Researcher: Which surface of the Comamonas DUF1902 domain-containing protein does this nanobody cover?

Target: MFNGYRVGWPLWKTVARTGAPIRFRVLVHFDEESKTLWADSPDIDGLVVSGNNMDELRAAALSSANDLLDLELNTHKIHAQPDLGIDNNCVHA

Starting nanobody: QVQLQESGGGLVQAGGSLRLSCAAAGRIDSNYVVGWFRQAPGKEREFVGTMNWRDGSTYYADSVKGRFIISRDNAKNTVYLQMNSLKPEDTAVYYCAALEEGVLDSDDEAYWGQGTQVTVSS

Modeller: A largely hydrophobic loop and helix, including target Tyr5, Pro10, Leu11, Thr14 and Val15. Numbering is sequential along each chain, with no antibody scheme. The structures and binding effects, however believable, are computed rather than measured.

Researcher: Round one changes CDR2 Tyr59 to Asp. The tyrosine lies against target Gly4 and Tyr5, hydrogen-bonding to Tyr5's backbone. Does this hurt or help?

Modeller: It hurts predicted binding, and no reliable pose emerges. A short, charged side chain probably suits this patch poorly. The starting design remains the incumbent, the best so far, on which each round builds.

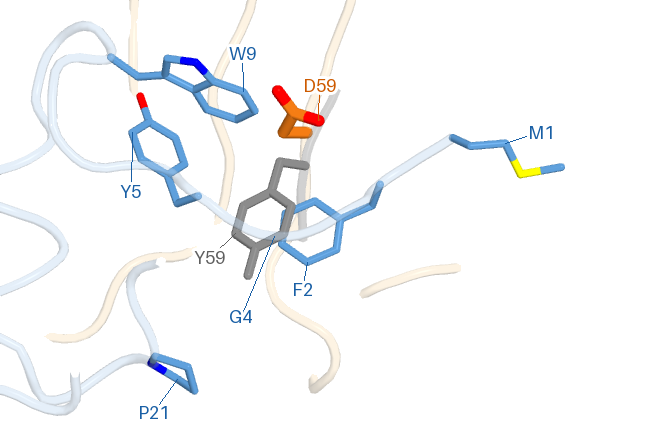
Tyr59 to Asp near target Gly4 and Tyr5, with the old side chain gray, the new orange and target residues blue. Here and below, any dashes link polar atoms that lie close in one sampled model; the text follows the consensus of the predictions, so the two can differ.

Researcher: Take CDR1 Gly35 to Tyr, with CDR3 Glu100 to Gly and Asp107 to Tyr. Gly35 grazes target Leu11, Asp107 grazes target Lys13, and Glu100 has no stable contact. An improvement?

Modeller: No, a large predicted regression, with placement uncertain. Tyrosine may not fit where glycine sat, but no substitution is isolated.

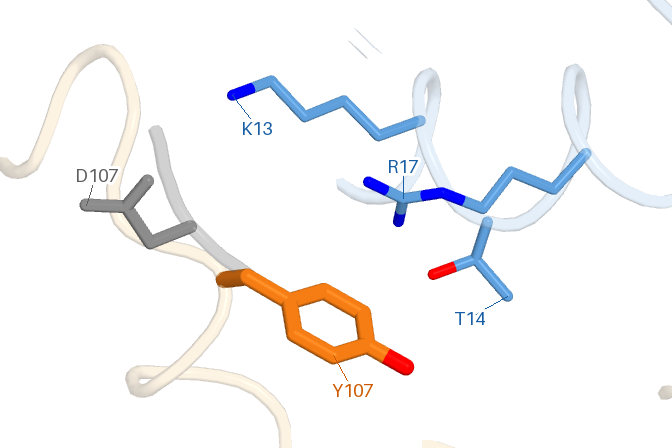
Asp107 to Tyr, overlaid on the earlier pose, near target Lys13, Thr14 and Arg17.

Researcher: CDR3 Leu104 makes no lasting contact. What would you expect Leu104 to Asp to do to binding?

Modeller: Probably strengthen it. Asp104 forms a modelled salt bridge with target Lys13, while binder Asp105 now meets target Leu11 and hydrogen-bonds to the backbone of target Lys13 and Thr14. The charge pair seems to settle CDR3 against the helix. This becomes the incumbent.

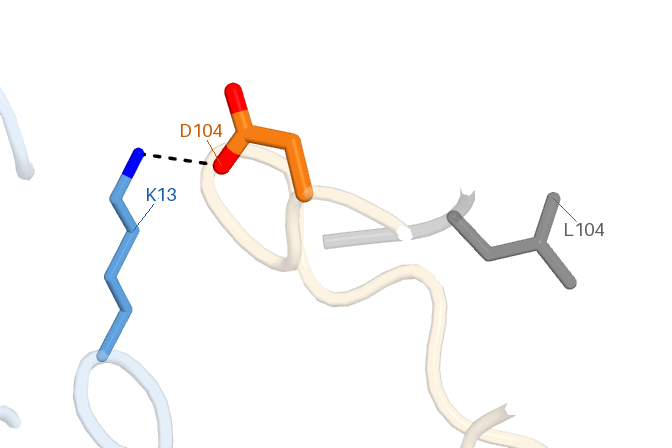
Leu104 to Asp beside target Lys13, with the old binder overlaid on the new pose.

Researcher: Consider CDR1 Val34 to Leu, CDR2 Thr50 to Ser and CDR3 Leu99 to Ile. Val34 has no steady partner, Thr50 touches target Tyr5, and Leu99 target Leu11. Would ordering this give me a better binder?

Modeller: No, a worse one is predicted. Ile99 keeps target Leu11, Leu34 brushes it and binder Asp105 gains a hydrogen bond to its backbone, but Ser50 scarcely reaches target Tyr5. Losing threonine's methyl may contribute.

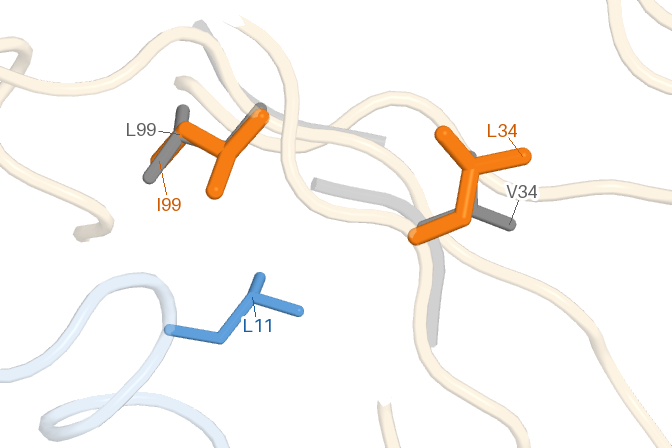
Leu99 to Ile and Val34 to Leu around target Leu11.

Researcher: CDR3 Ser106 hydrogen-bonds to target Lys13 and, through its backbone, target Arg17. I need something at least as good as the incumbent. Does Ser106 to Asn clear that bar?

Modeller: Yes, it is predicted to match the incumbent, which stays. Asn106 only skims both residues, suggesting those bonds add little.

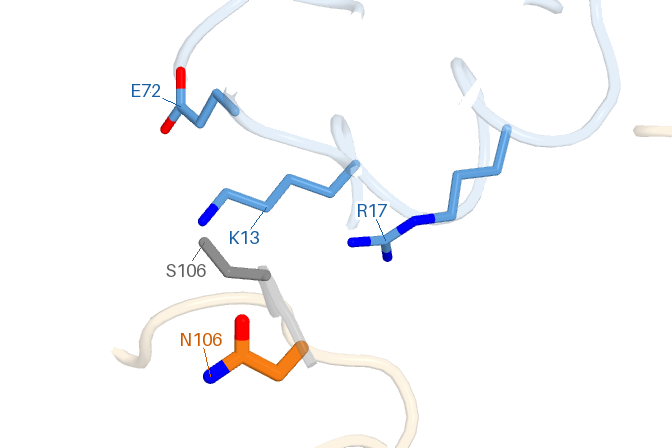
Ser106 to Asn near target Lys13 and Arg17.

Researcher: Suppose the only differences are CDR1 Ser30 to Asn, with CDR3 Glu101 to Ile and Ala110 to Val. Ser30 lacks stable contacts, while Glu101 and Ala110 graze target Pro10 and Leu11 respectively. Would binding remain the same?

Modeller: No, predicted binding increases, and all three carry forward. Ile101 rests against target Pro10 and Val110 against target Leu11, while Asn30 stays unengaged. Better hydrophobic coverage is the likely reason, though the credit cannot be divided.

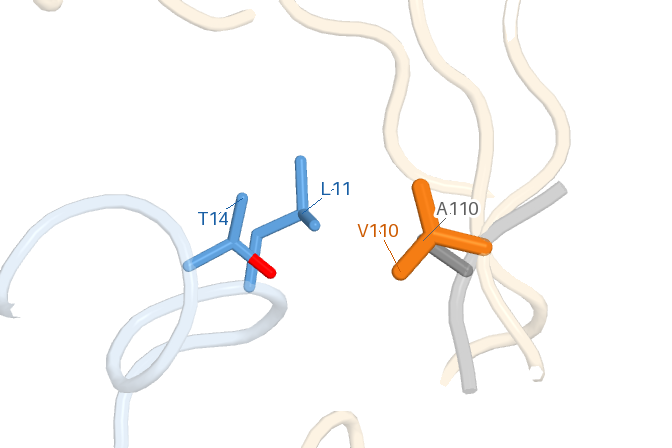
Ala110 to Val near target Leu11 and Thr14.

Researcher: This round combines CDR2 Asn52 to Lys with CDR3 Asp105 to Ile and Ser106 to Trp. Asn52 brushes target Pro10, and Ser106 target Arg17. Asp105 touches target Leu11 and Lys13, hydrogen-bonding to the helix backbone and target Thr14. Help or harm?

Modeller: Severe harm to predicted binding. Lys52 meets target Pro10, but Ile105 and Trp106 hold no contacts. Asp105 plausibly caps the start of the helix, accepting hydrogen bonds from exposed backbone amides, which isoleucine's side chain cannot do.

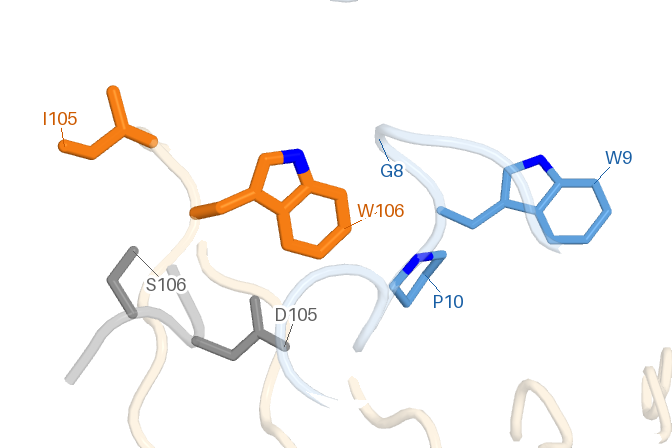
Asp105 to Ile and Ser106 to Trp, with target Trp9 and Pro10 and the old binder overlaid on the new pose.

Researcher: CDR3 Asp107 now has no steady partner. Is Asp107 to Glu an improvement?

Modeller: No, computed binding is neither better nor worse. Glu107 keeps the charge and also finds no partner, so presumably little changes.

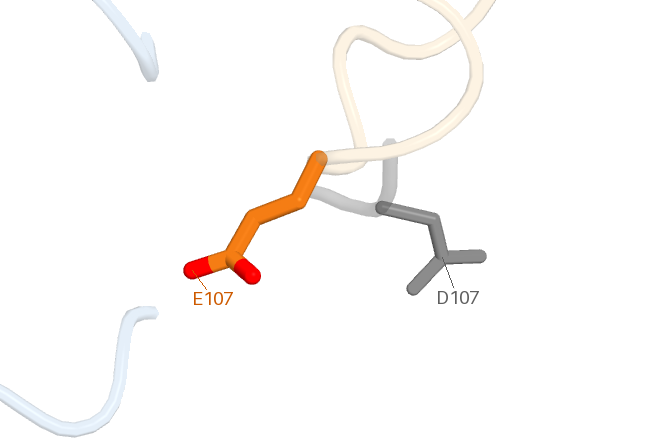
Asp107 to Glu, with no target residue close enough to draw.

Researcher: What should CDR1 Val33 to Lys, Tyr59 to Phe and Asp104 to Glu do to binding? Val33 covers target Pro10 and Leu11, Tyr59 meets target Gly4, Tyr5 and Trp9, and Asp104 pairs with target Lys13.

Modeller: Probably weaken it greatly; the prediction finds no dependable pose. Placing lysine against nonpolar residues is a likely cost, though the milder substitutions may share the blame.

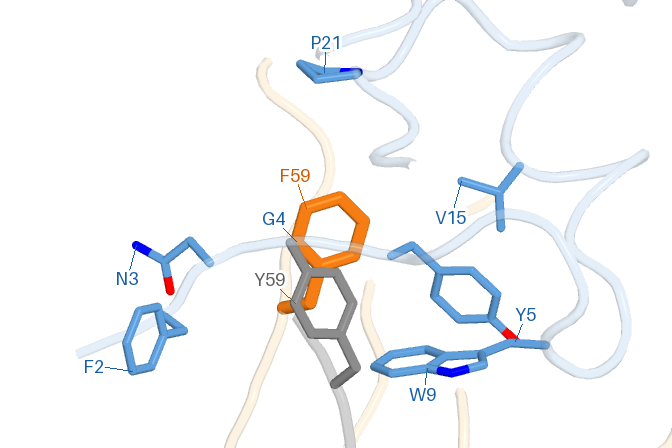
Tyr59 to Phe near target Gly4, Tyr5 and Trp9.

Researcher: Would ordering Tyr59 to Pro, Leu99 to Val and Ser106 to His get me a better binder? Tyr59 holds the target's Tyr5 region, Leu99 touches target Leu11, and Ser106 grazes target Arg17.

Modeller: No, an equivalent one is expected, so the incumbent stays. The pose shifts: Pro59 meets target Tyr5 and Trp9, Val99 target Pro10 and Leu11, and His106 nothing steadily. Binder Trp53 gains target Trp9 and Pro10, perhaps offsetting the loss of Asp104's salt bridge and some Asp105 contacts.

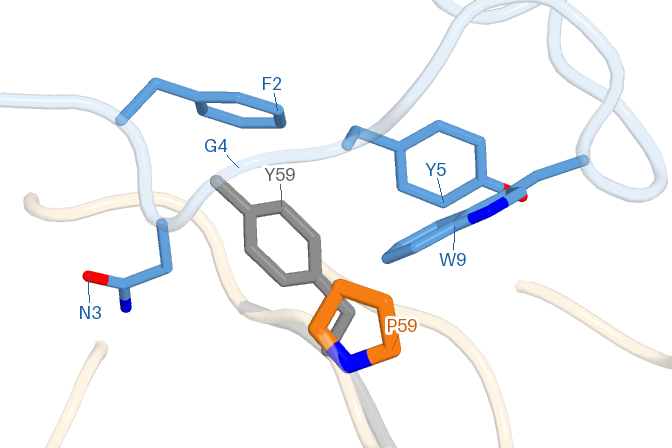
Tyr59 to Pro near target Tyr5 and Trp9.

Researcher: Thr50 leans on target Tyr5, and Asp105 bonds to the target helix. Does Thr50 to Asn with Asp105 to Asn at least match the incumbent?

Modeller: No, it is predicted to fall far short, without a trustworthy pose. Neutral asparagine may cap the helix less well, though position 50 could also matter.

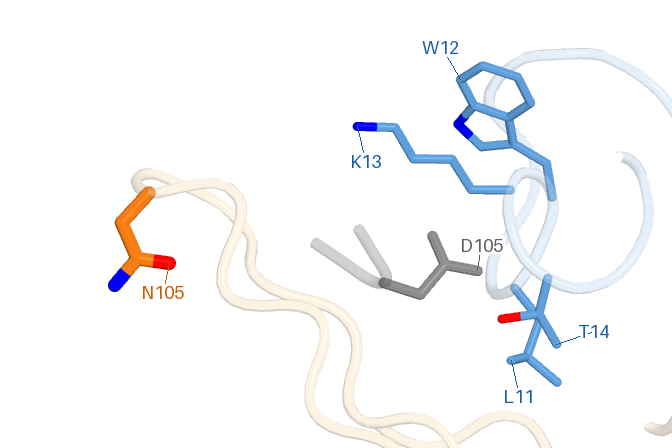
Asp105 to Asn, overlaid on the earlier pose, near target Leu11, Lys13 and Thr14.

Researcher: If Asp105 to Val, at that same helix contact, were the only difference, would binding hold steady?

Modeller: No, modelled binding drops sharply. Val105 makes no lasting contact, the pose moves, and Asp104 loses its salt bridge to target Lys13. This isolates position 105 and suggests its hydrogen bonds anchor CDR3.

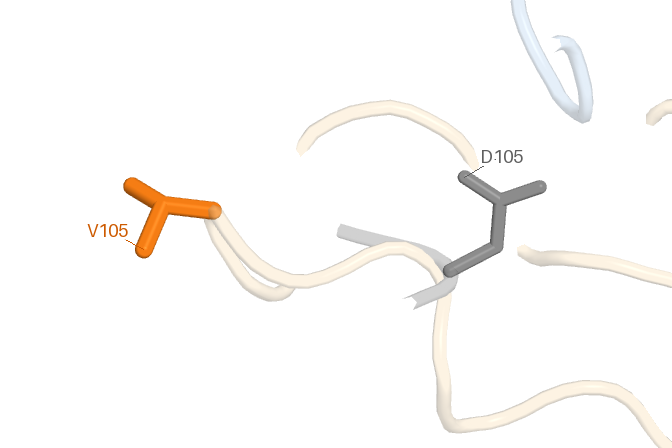
Asp105 to Val, with the old binder overlaid on the new pose and no target residue close enough to draw.

Researcher: Does Val33 to Thr with Leu99 to Ile hurt or help? Both old residues touch target Leu11, and Val33 also target Pro10.

Modeller: It badly hurts predicted binding, leaving the pose unresolved. Threonine resembles valine in shape, so its hydroxyl may be unwelcome here, but Ile99 is not ruled out.

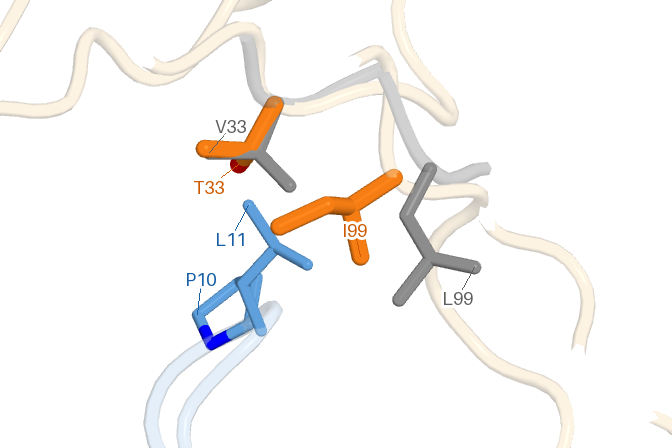
Val33 to Thr and Leu99 to Ile, overlaid on the earlier pose, near target Pro10 and Leu11.

Researcher: Is Val33 to Leu alone, facing that same target pair, an improvement?

Modeller: No, a major computed regression, with no convincing pose. Leucine is hydrophobic too, so space here is probably tight.

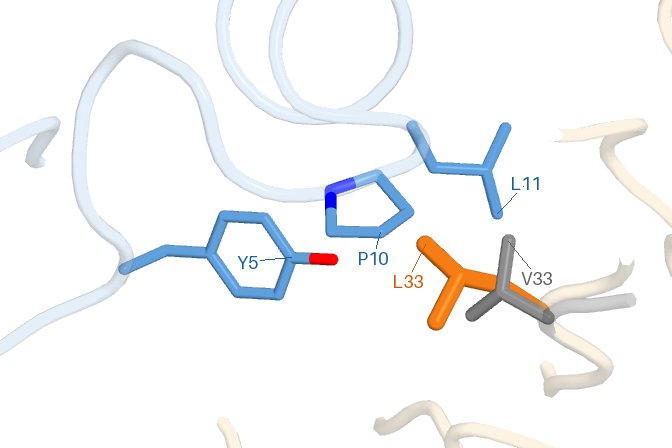
Val33 to Leu, overlaid on the earlier pose, near target Tyr5, Pro10 and Leu11.

Researcher: Neither CDR1 Ile28 nor CDR2 Trp53 steadily touches the target. What do you expect from Ile28 to Leu with Trp53 to Leu?

Modeller: Stronger predicted binding, making this the incumbent. Neither leucine engages the target, so contacts do not explain the gain.

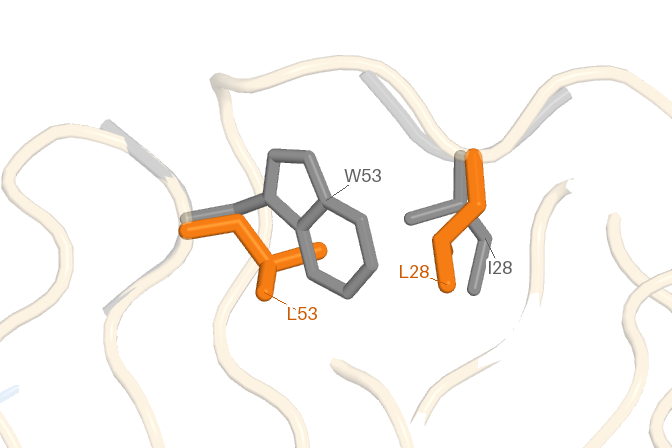
Ile28 to Leu and Trp53 to Leu, with no target residue close enough to draw.

Researcher: Val33 now rests on target Pro10, and Leu99 on target Leu11. Would ordering Val33 to Ala with Leu99 to Ile give me a better binder?

Modeller: No, a predicted equivalent, so the incumbent stays. Both contacts persist, although binder Phe37 loses target Leu11 and Ile101 loses target Pro10. Tolerance of Ile99 here points toward threonine as the earlier problem.

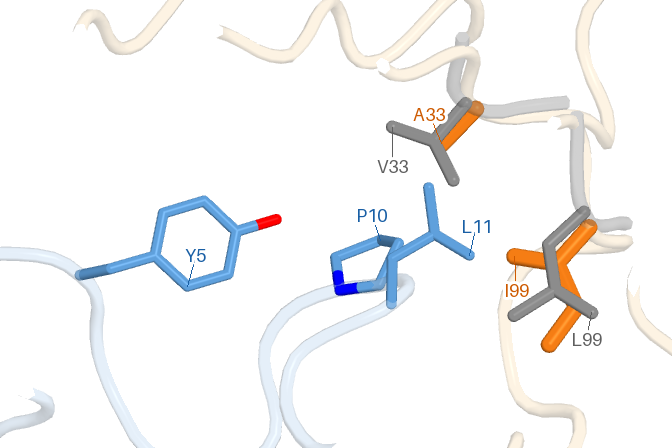
Val33 to Ala and Leu99 to Ile near target Pro10 and Leu11.

Researcher: Ile101 sits against target Pro10. Is Ile101 to Tyr at least as good?

Modeller: No, predicted binding falls short. Tyr101 still meets target Pro10, and binder Asp107 gains a salt bridge with target Arg17, so the contacts leave the decline unexplained.

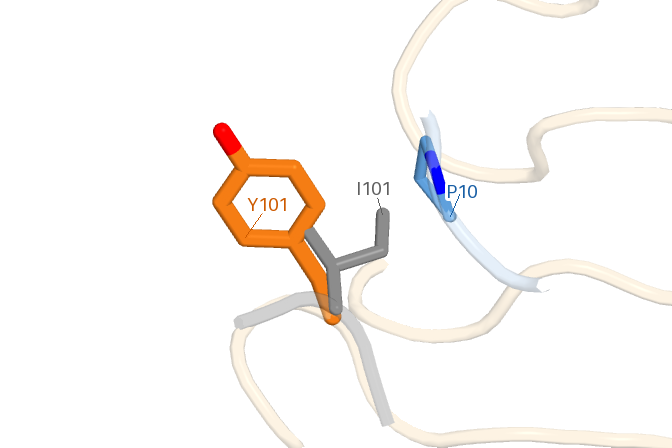
Ile101 to Tyr beside target Pro10.

Researcher: Which design is best overall?

Modeller: The one carrying Ile28 to Leu, Ser30 to Asn, Trp53 to Leu, Glu101 to Ile, Leu104 to Asp and Ala110 to Val. Its predicted binding is far better than the starting design's, with moderate confidence in the interface.

Its sequence: QVQLQESGGGLVQAGGSLRLSCAAAGRLDNNYVVGWFRQAPGKEREFVGTMNLRDGSTYYADSVKGRFIISRDNAKNTVYLQMNSLKPEDTAVYYCAALEIGVDDSDDEVYWGQGTQVTVSS

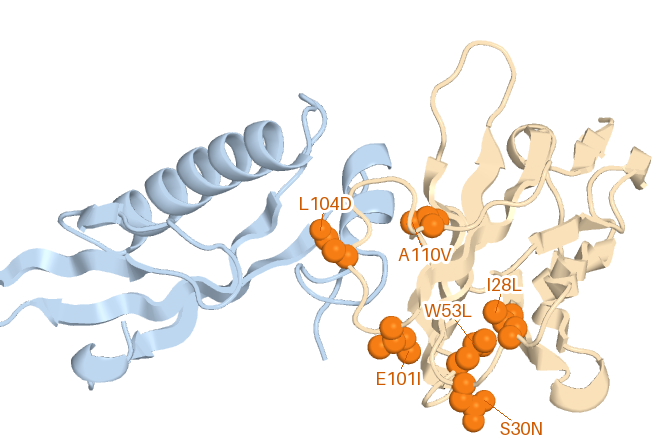
The whole final complex, with the target pale blue, the binder pale orange and substituted side chains as orange spheres.

Researcher: What does this target want from a binder?

Modeller: The predictions favor acidic residues at the start of its helix: binder Asp104 pairing with target Lys13, and especially Asp105 bonding to the backbone. Over target Pro10 and Leu11, they favor aliphatic side chains at binder positions 99, 101 and 110, and a small nonpolar one at 33. Binder Thr50 and Tyr59 cover target Tyr5, framework aromatics Phe37, Phe47 and Trp112 cover the helix, and binder Glu44 pairs with target Lys77. They argue against replacing Asp105, making position 33 larger or polar, and placing aspartate at 59 or tyrosine at 101.